# Variants of a minibinder against the TNT 1-94 Pol polyprotein

Our target comes from the retrovirus-related Pol polyprotein of transposon TNT 1-94.

Target sequence: MEGETIKIMNQDLVRLDRFDGSNFTRWQDKVTFLFTALKIFYILDPTLAPLPEPKENDTPQVVAARKKREKDELICRGHILNALSDRLYDLYTNTYSTREIWEALENKYKAEEEVPKSFSFLNT

Starting minibinder: SEKEREKKIMSLAQELIDLLLIFGPDGTKEFKIVMKGLNNIKNMSNEKRKELMEYVRDFAEDNLSQGDVIFEVIDKILGLL

In silico complex, binder last:
């Protein structure tokens, strides 16, 4: 079931517009919707702890949970990087974790779009 | 037996700890309370264990998107109490 869902969503990846610096909120909403549908949005939560080291006596359920988190991280990274323009891809691909990419894009582009229109009119 | 039941409760509590470390938030007060309780479950009455499981469930509902596996382990522990 999960494998079939991921396969279908990967086929739809070709249809995501690449973010080039414009329309960040719309782009982010599409990525957020995708990750919520895939149940992997938790990977981007800033409170998520570092993945603990495996233990020799981990149960099969714990081993499976670790593998799920590792897979979820790879899927999130792949979708985000593939949804960036070539310039932004090159900027982030080698030195940033997935969460760092997400946060860096928010810090740079979402803040520029979040000034309330009514407040902006009053200040201009 | 009762001895085997206690061993299973301890094993499930450790499994819950391990799952919370994989999916849970780090460093919050609530997370520390949950982890302290789970590490001390051997020394609790079954009544206190039920209270702890309710607290862990509430924590997972409020803080985890991957809570289904957590709820399954909680229910297994409750079934042994």
């Amino acid at each position: 079931m999960e494998g079939e869902t991921i396969k279908i969503m990967n086929q739809d990846l070709v249809r995501l517009d690449r973010f080039d610096g414009s329309n960040f909120t719309r782009w982010q909403d599409k990525v957020t919707f995708l990750f919520t549908a895939l149940k992997i949005f938790y990977i981007l939560d800033p409170t998520l702890a570092p993945l603990p080291e495996p233990k020799e006596n981990d149960t099969p359920q714990v081993v499976a949970a670790r593998k799920k988190r590792e897979k979820d991280e790879l899927i999130c990274r792949g979708h985000i990087l593939n949804a960036l323009s070539d310039r932004l891809y090159d900027l982030y691909t080698n030195t940033y974790s997935t969460r760092e990419i997400w946060e860096a894009l928010e810090n740079k582009y979402k803040a520029e779009e979040e000034v309330p229109k009514s407040f902006s009119f009053l200040n201009t | 037996s009762e001895k085997e039941r206690e061993k299973k409760i301890m094993s499930l509590a450790q499994e819950l700890i391990d799952l919370l470390l994989i999916f849970g938030p780090d460093g919050t007060k609530e997370f520390k309370i949950v982890m302290k309780g789970l590490n001390n479950i051997k020394n609790m009455s079954n009544e206190k264990r039920k209270e702890l499981m309710e607290y862990v469930r509430d924590f997972a509902e409020d803080n985890l998107s991957q809570g289904d596996v957590i709820f399954e382990v909680i229910d297994k522990i409750l079934g042994l109490l």

Every structure and outcome we look at is a computer prediction, and none is a laboratory measurement.

## Gln66→Glu

We begin in a binder loop, replacing Gln66 with glutamate. The glutamine hydrogen-bonds to the backbone of target Lys39 and rests against target Tyr42. This variant is predicted to bind worse. Glu66 touches target Lys68 but makes neither original contact, probably because a carboxylate cannot donate a hydrogen bond as an amide does. The starting design stays as the parent, our best design so far.

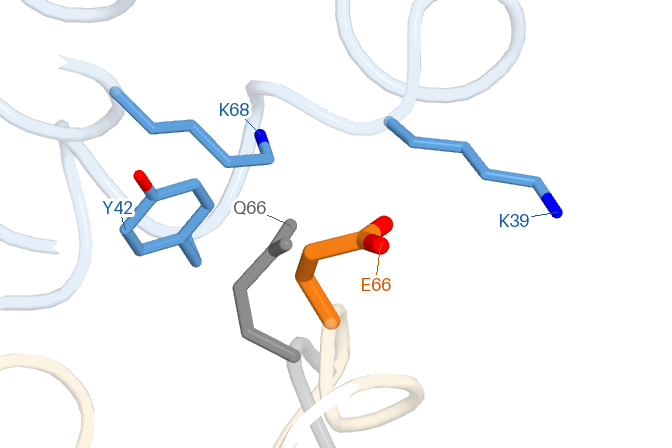
Gln66→Glu, with the old side chain in gray, the new one in orange, and target Lys39, Tyr42 and Lys68 in blue. These views use one predicted model apiece and draw its polar contacts as dashes; the text counts only contacts that most of the models share.

## Val73→Tyr

In the binder's fourth helix, Val73 only grazes target Gln61. Suppose we make it a tyrosine. Predicted binding is reduced. The ring does settle against Gln61, so the contacts alone do not explain the loss.

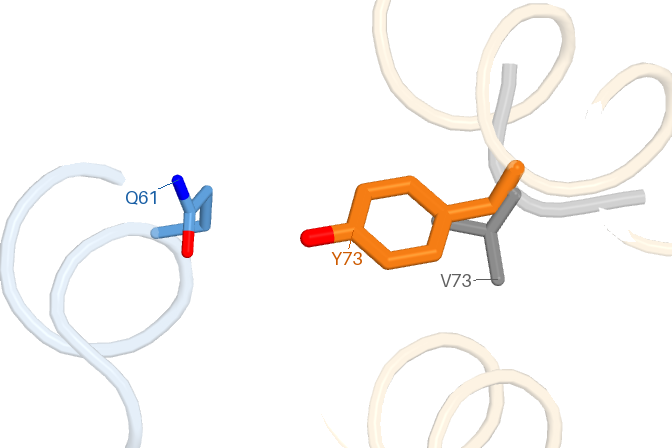
Val73→Tyr beside target Gln61.

## Glu15→Gln

Over in the first helix, binder Glu15 lies against target Thr59 and hydrogen-bonds to it. Glutamine keeps the shape and removes the charge. The change is predicted to weaken binding. Gln15 leaves Thr59 for target Gln61, and binder Val69 loses its own contact with Gln61. The carboxylate may be what holds this side chain at the threonine.

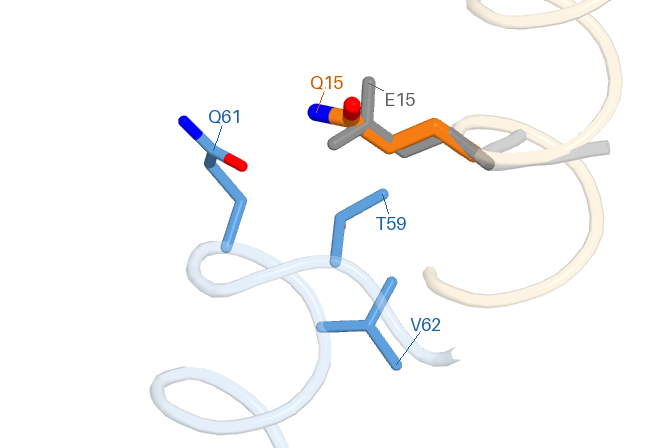
Glu15→Gln with target Thr59, Gln61 and Val62.

## Gln66→Trp

Now we put tryptophan in place of binder Gln66, which contacts the target at Tyr42 and the Lys39 backbone. The result is predicted to bind worse than the parent. Trp66 lies against target Tyr42 and Lys68, but the bond to Lys39 is gone. Apparently the added surface does not make up for it.

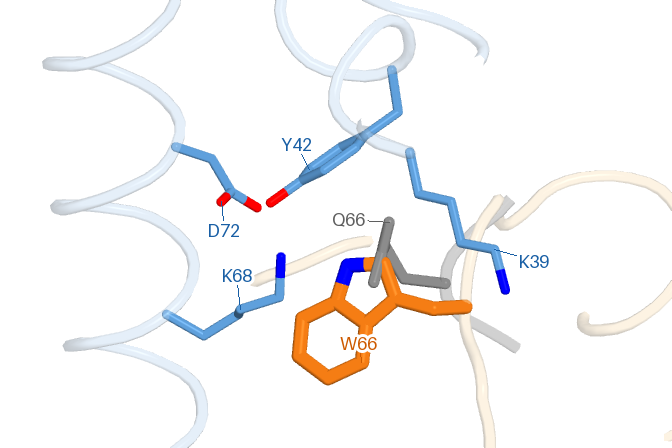
Gln66→Trp among target Lys39, Tyr42, Lys68 and Asp72.

## Asp26→Ser

In the loop after the first helix, binder Asp26 shares a main-chain hydrogen bond with target Thr47 and touches target Ala49. Here it becomes serine. Predicted binding is improved, and this variant becomes the parent.

Ser26 keeps the main-chain bond and adds one from its hydroxyl to the Thr47 backbone. It is tempting to credit that bond, but the gain could equally come from removing a charged group that is costly to shield from water.

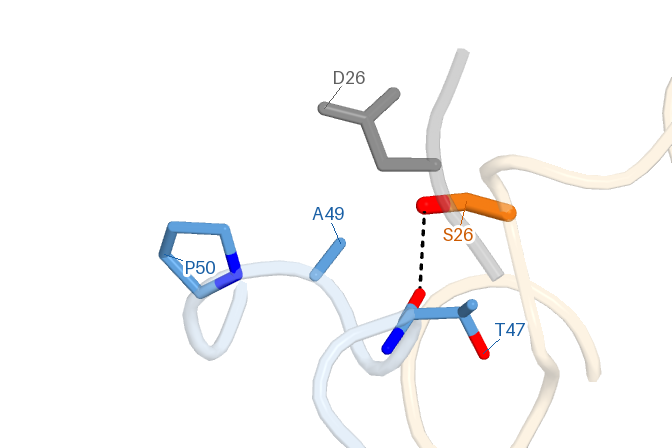
Asp26→Ser next to target Thr47, Ala49 and Pro50.

## Glu72→Trp

With Ser26 in place, we turn to Glu72 in the binder's fourth helix, which hydrogen-bonds to target Gln61, and substitute tryptophan. Predicted binding is essentially unchanged. Trp72 leans on Gln61, perhaps trading a polar contact for packing of similar worth. The parent keeps its glutamate.

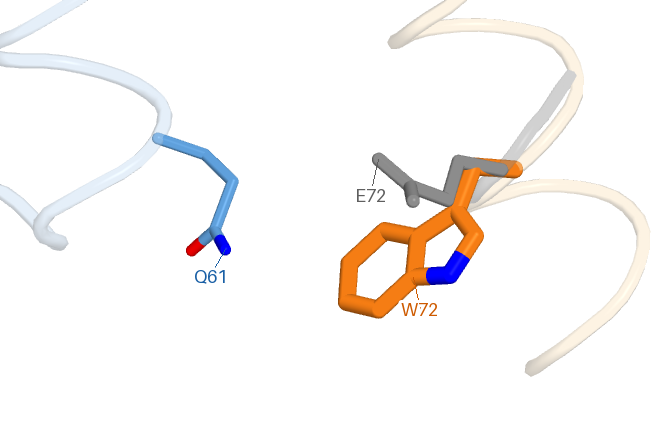
Glu72→Trp alongside target Gln61.

## Ile22→Gln

Ile22, in the binder's first helix, nestles among target Leu51, Pro52, Ala65, Arg66 and Arg69, and its backbone hydrogen-bonds to Arg69. What happens with glutamine here? The variant is predicted to bind far worse. No reliable placement on the target emerges, so we cannot describe new contacts. A polar amide is probably a poor match for a pocket lined by nonpolar side chains and arginine stems.

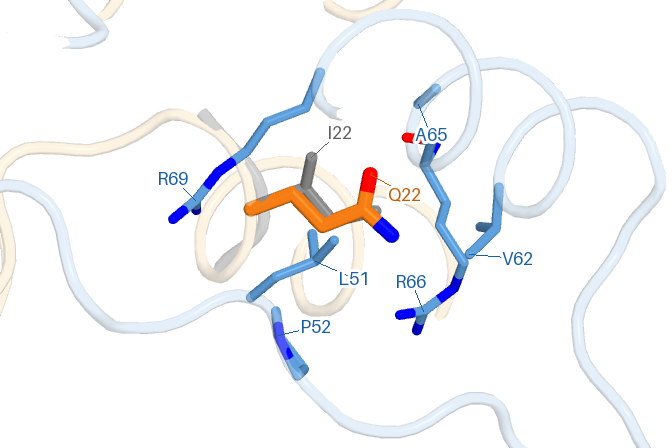
Ile22→Gln laid onto the parent's pose, with target Leu51, Pro52, Ala65, Arg66 and Arg69.

## Glu15→Val

Next, binder Glu15, the hydrogen-bond partner of target Thr59, becomes a short, branched valine. This is predicted to weaken binding. Val15 still touches Thr59 but cannot hydrogen-bond through its side chain, and binder Val69 comes away from target Gln61. Touching the threonine seems not to be enough.

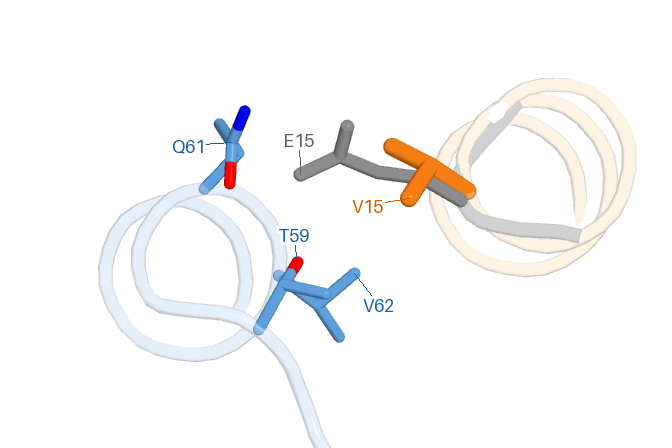
Glu15→Val near target Thr59, Gln61 and Val62.

## Gly24→Leu

Binder Gly24 sits in a loop, just brushing target Thr47, Leu48 and Ala49. Leucine gives it a sizeable hydrophobic side chain. Predicted binding is sharply reduced. Leu24 makes only a glancing contact with Leu48, which tells us little. Perhaps the loop needs a backbone shape, or a close approach, that glycine allows.

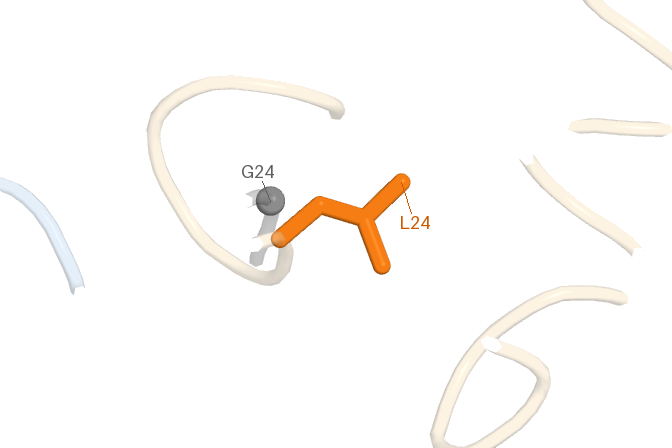
Gly24→Leu, with no target residue near enough to be drawn.

## Glu15→Leu

Back at binder Glu15 and its bond to target Thr59, we try leucine, which is nonpolar and reaches farther than valine. The variant is predicted to bind worse. Leu15 contacts target Gln61 instead, while binder Leu19 loses target Val62 and binder Val69 loses Gln61. Giving up the threonine appears to disturb the neighboring packing too.

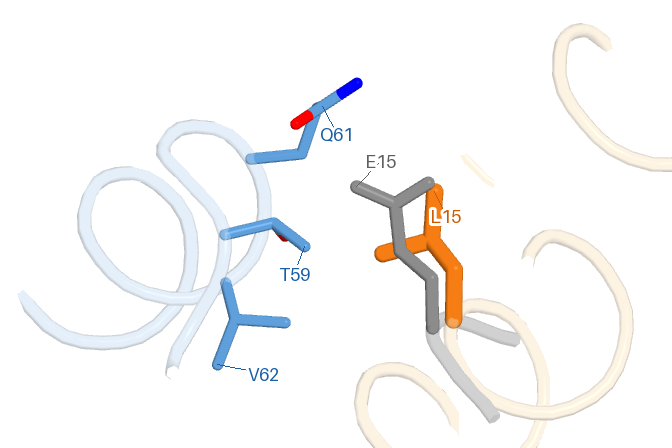
Glu15→Leu with target Thr59, Gln61 and Val62.

## Ile22→Tyr

Consider tyrosine in place of binder Ile22, in the pocket formed by target Leu51, Pro52, Ala65, Arg66 and Arg69. This change is predicted to weaken binding greatly.

Yet Tyr22 keeps all those neighbors and the backbone bond to Arg69. It even adds a hydrogen bond to Arg66, while binder Ser26 picks up target Ala49. The contacts do not account for the outcome, although the larger, more polar side chain may fit only with strain.

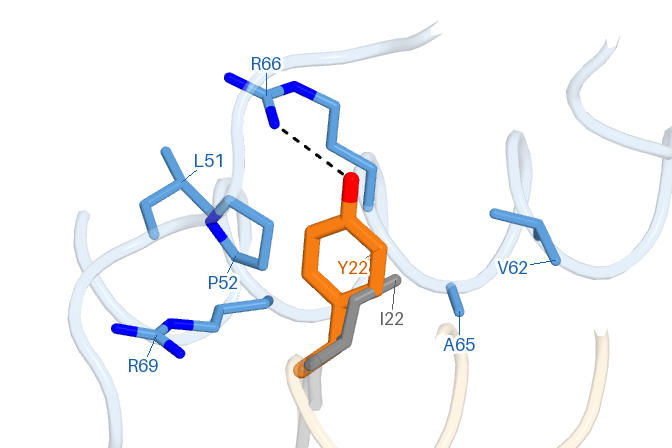
Ile22→Tyr amid target Leu51, Pro52, Ala65, Arg66 and Arg69.

## Gly67→Phe

Gly67, in a binder loop, has no consistent contact with the target. We replace it with phenylalanine. The variant is predicted to bind better, so the parent now carries Asp26→Ser/Gly67→Phe.

Phe67 lies against target Tyr42 and Lys68, and binder Gln66 shifts its packing from Tyr42 to target Lys39. The new ring probably helps by covering the tyrosine ring and the hydrocarbon part of Lys68.

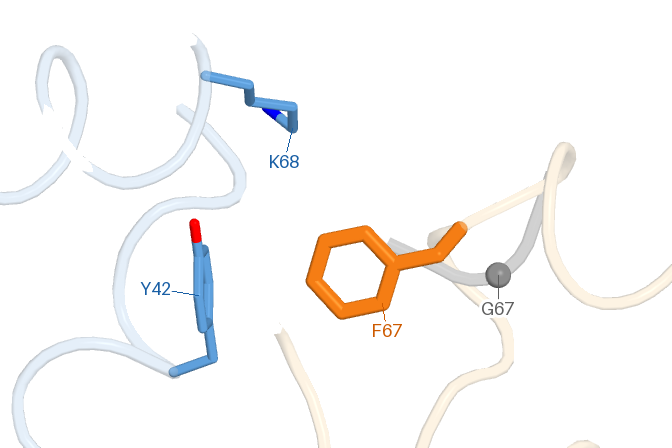
Gly67→Phe beside target Tyr42 and Lys68.

## Glu15→Tyr

In this parent, binder Glu15 still bonds to target Thr59, and we exchange it for tyrosine. Predicted binding falls steeply. Tyr15 moves onto target Gln61 and Val62, and binder Leu19 loses Val62. Farther off, binder Ser26 and Gln66 lose their hydrogen bonds to the target backbone at Ala49 and Lys39, respectively. Such scattered losses suggest that the ring nudges the whole binder out of position.

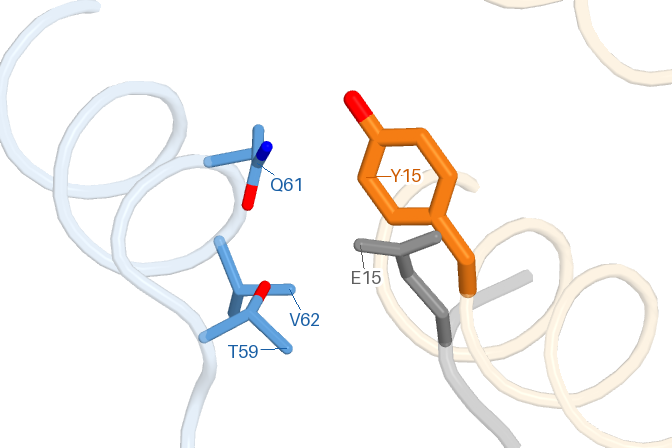
Glu15→Tyr next to target Thr59, Gln61 and Val62.

## Ser26→Trp

Binder Ser26 now hydrogen-bonds to the backbone of both target Thr47 and Ala49, in addition to its main-chain bond with Thr47. How does tryptophan compare? It is predicted to bind worse. Trp26 retains the bonds to Thr47 and spreads over target Leu48, Ala49 and Pro50, without the Ala49 bond. Its bulk may be awkward where the two backbones run so close together.

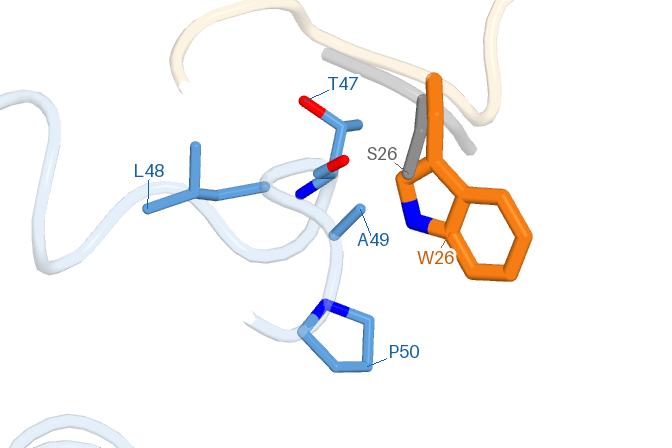
Ser26→Trp along target Thr47, Leu48, Ala49 and Pro50.

## Phe67→Arg

Now binder Phe67, resting on target Tyr42 and Lys68, gives way to arginine. Predicted binding is reduced. Arg67 finds no lasting partner, binder Gln66 shifts its packing from target Lys39 back to Tyr42, and binder Ser26 loses its bond to target Ala49. A flexible, positive side chain likely suits this lysine-flanked patch less well than a neutral ring.

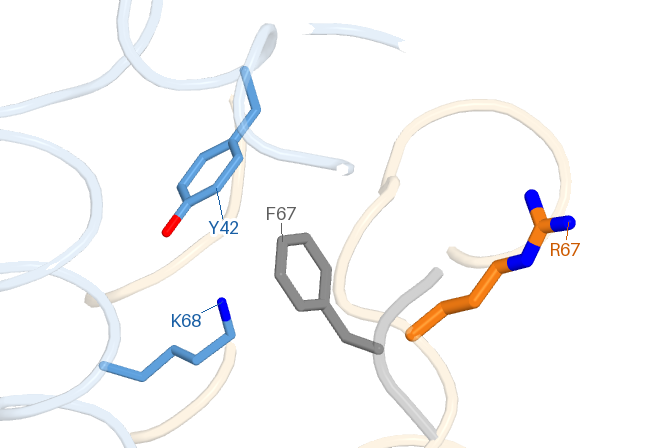
Phe67→Arg with target Tyr42 and Lys68.

## Ser26→Ala

Changing binder Ser26 to alanine removes the hydroxyl that bonds to the target backbone at Thr47 and Ala49. Predicted binding stays about the same, and the parent keeps serine. Ala26 preserves the main-chain bond to Thr47 and sits against Ala49. The hydroxyl therefore looks dispensable, and serine's advantage over aspartate may come mostly from being small and neutral.

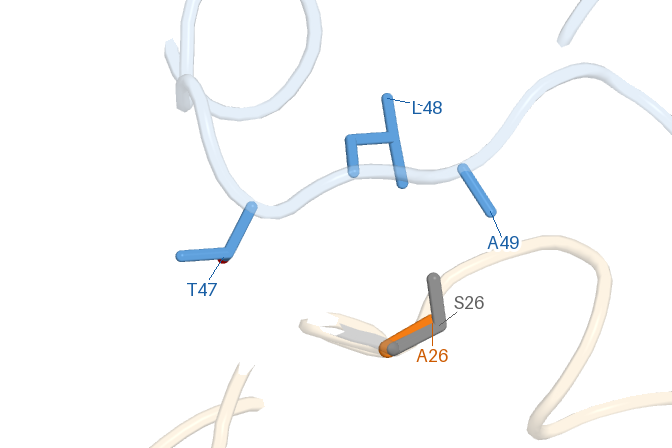
Ser26→Ala near target Thr47, Leu48 and Ala49.

## Asp26→Ser/Gly67→Phe

The best design of the series carries Asp26→Ser/Gly67→Phe. It is predicted to bind far better than the starting design, and its interface is modelled with confidence.

Final sequence: SEKEREKKIMSLAQELIDLLLIFGPSGTKEFKIVMKGLNNIKNMSNEKRKELMEYVRDFAEDNLSQFDVIFEVIDKILGLL

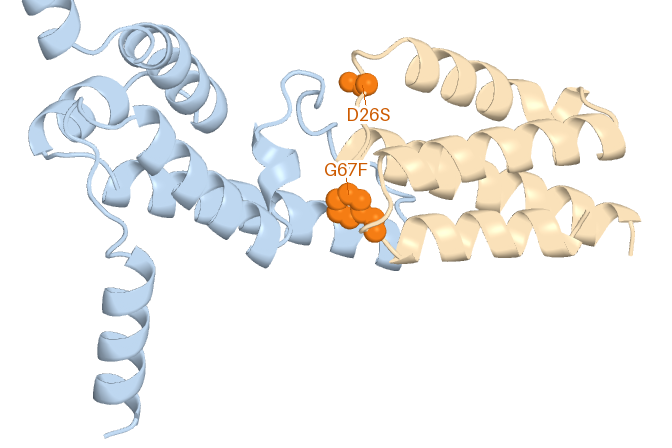
The whole final complex, with the target in pale blue, the binder in pale orange, and the Ser26 and Phe67 side chains as orange spheres.

So what does this target want from a binder? On the first helix, the predictions favor isoleucine at binder position 22, in the pocket around target Leu51, Pro52 and Ala65, where glutamine and tyrosine both do far worse. They also favor glutamate at position 15, whose hydrogen bond to target Thr59 is lost with every replacement tried. Nearby, binder Asp18 forms a salt bridge with target Lys55, and binder Leu19 and Phe23 add packing, though no variant tests these residues.

In the binder's loops, the predictions favor glycine at 24 and a small, neutral residue at 26, whose backbone pairs with target Thr47. Position 66 does best with glutamine, bonded to the backbone of target Lys39, and position 67 with phenylalanine, against target Tyr42 and Lys68.

They argue against bulk at binder positions 15, 24, 26 and 66, negative charge at 26 or 66, and arginine at 67. Aromatic rings at 72 or 73, facing target Gln61, bring no predicted gain. The large side chain that improves predicted binding here covers a suitable patch while leaving the existing hydrogen bonds in place.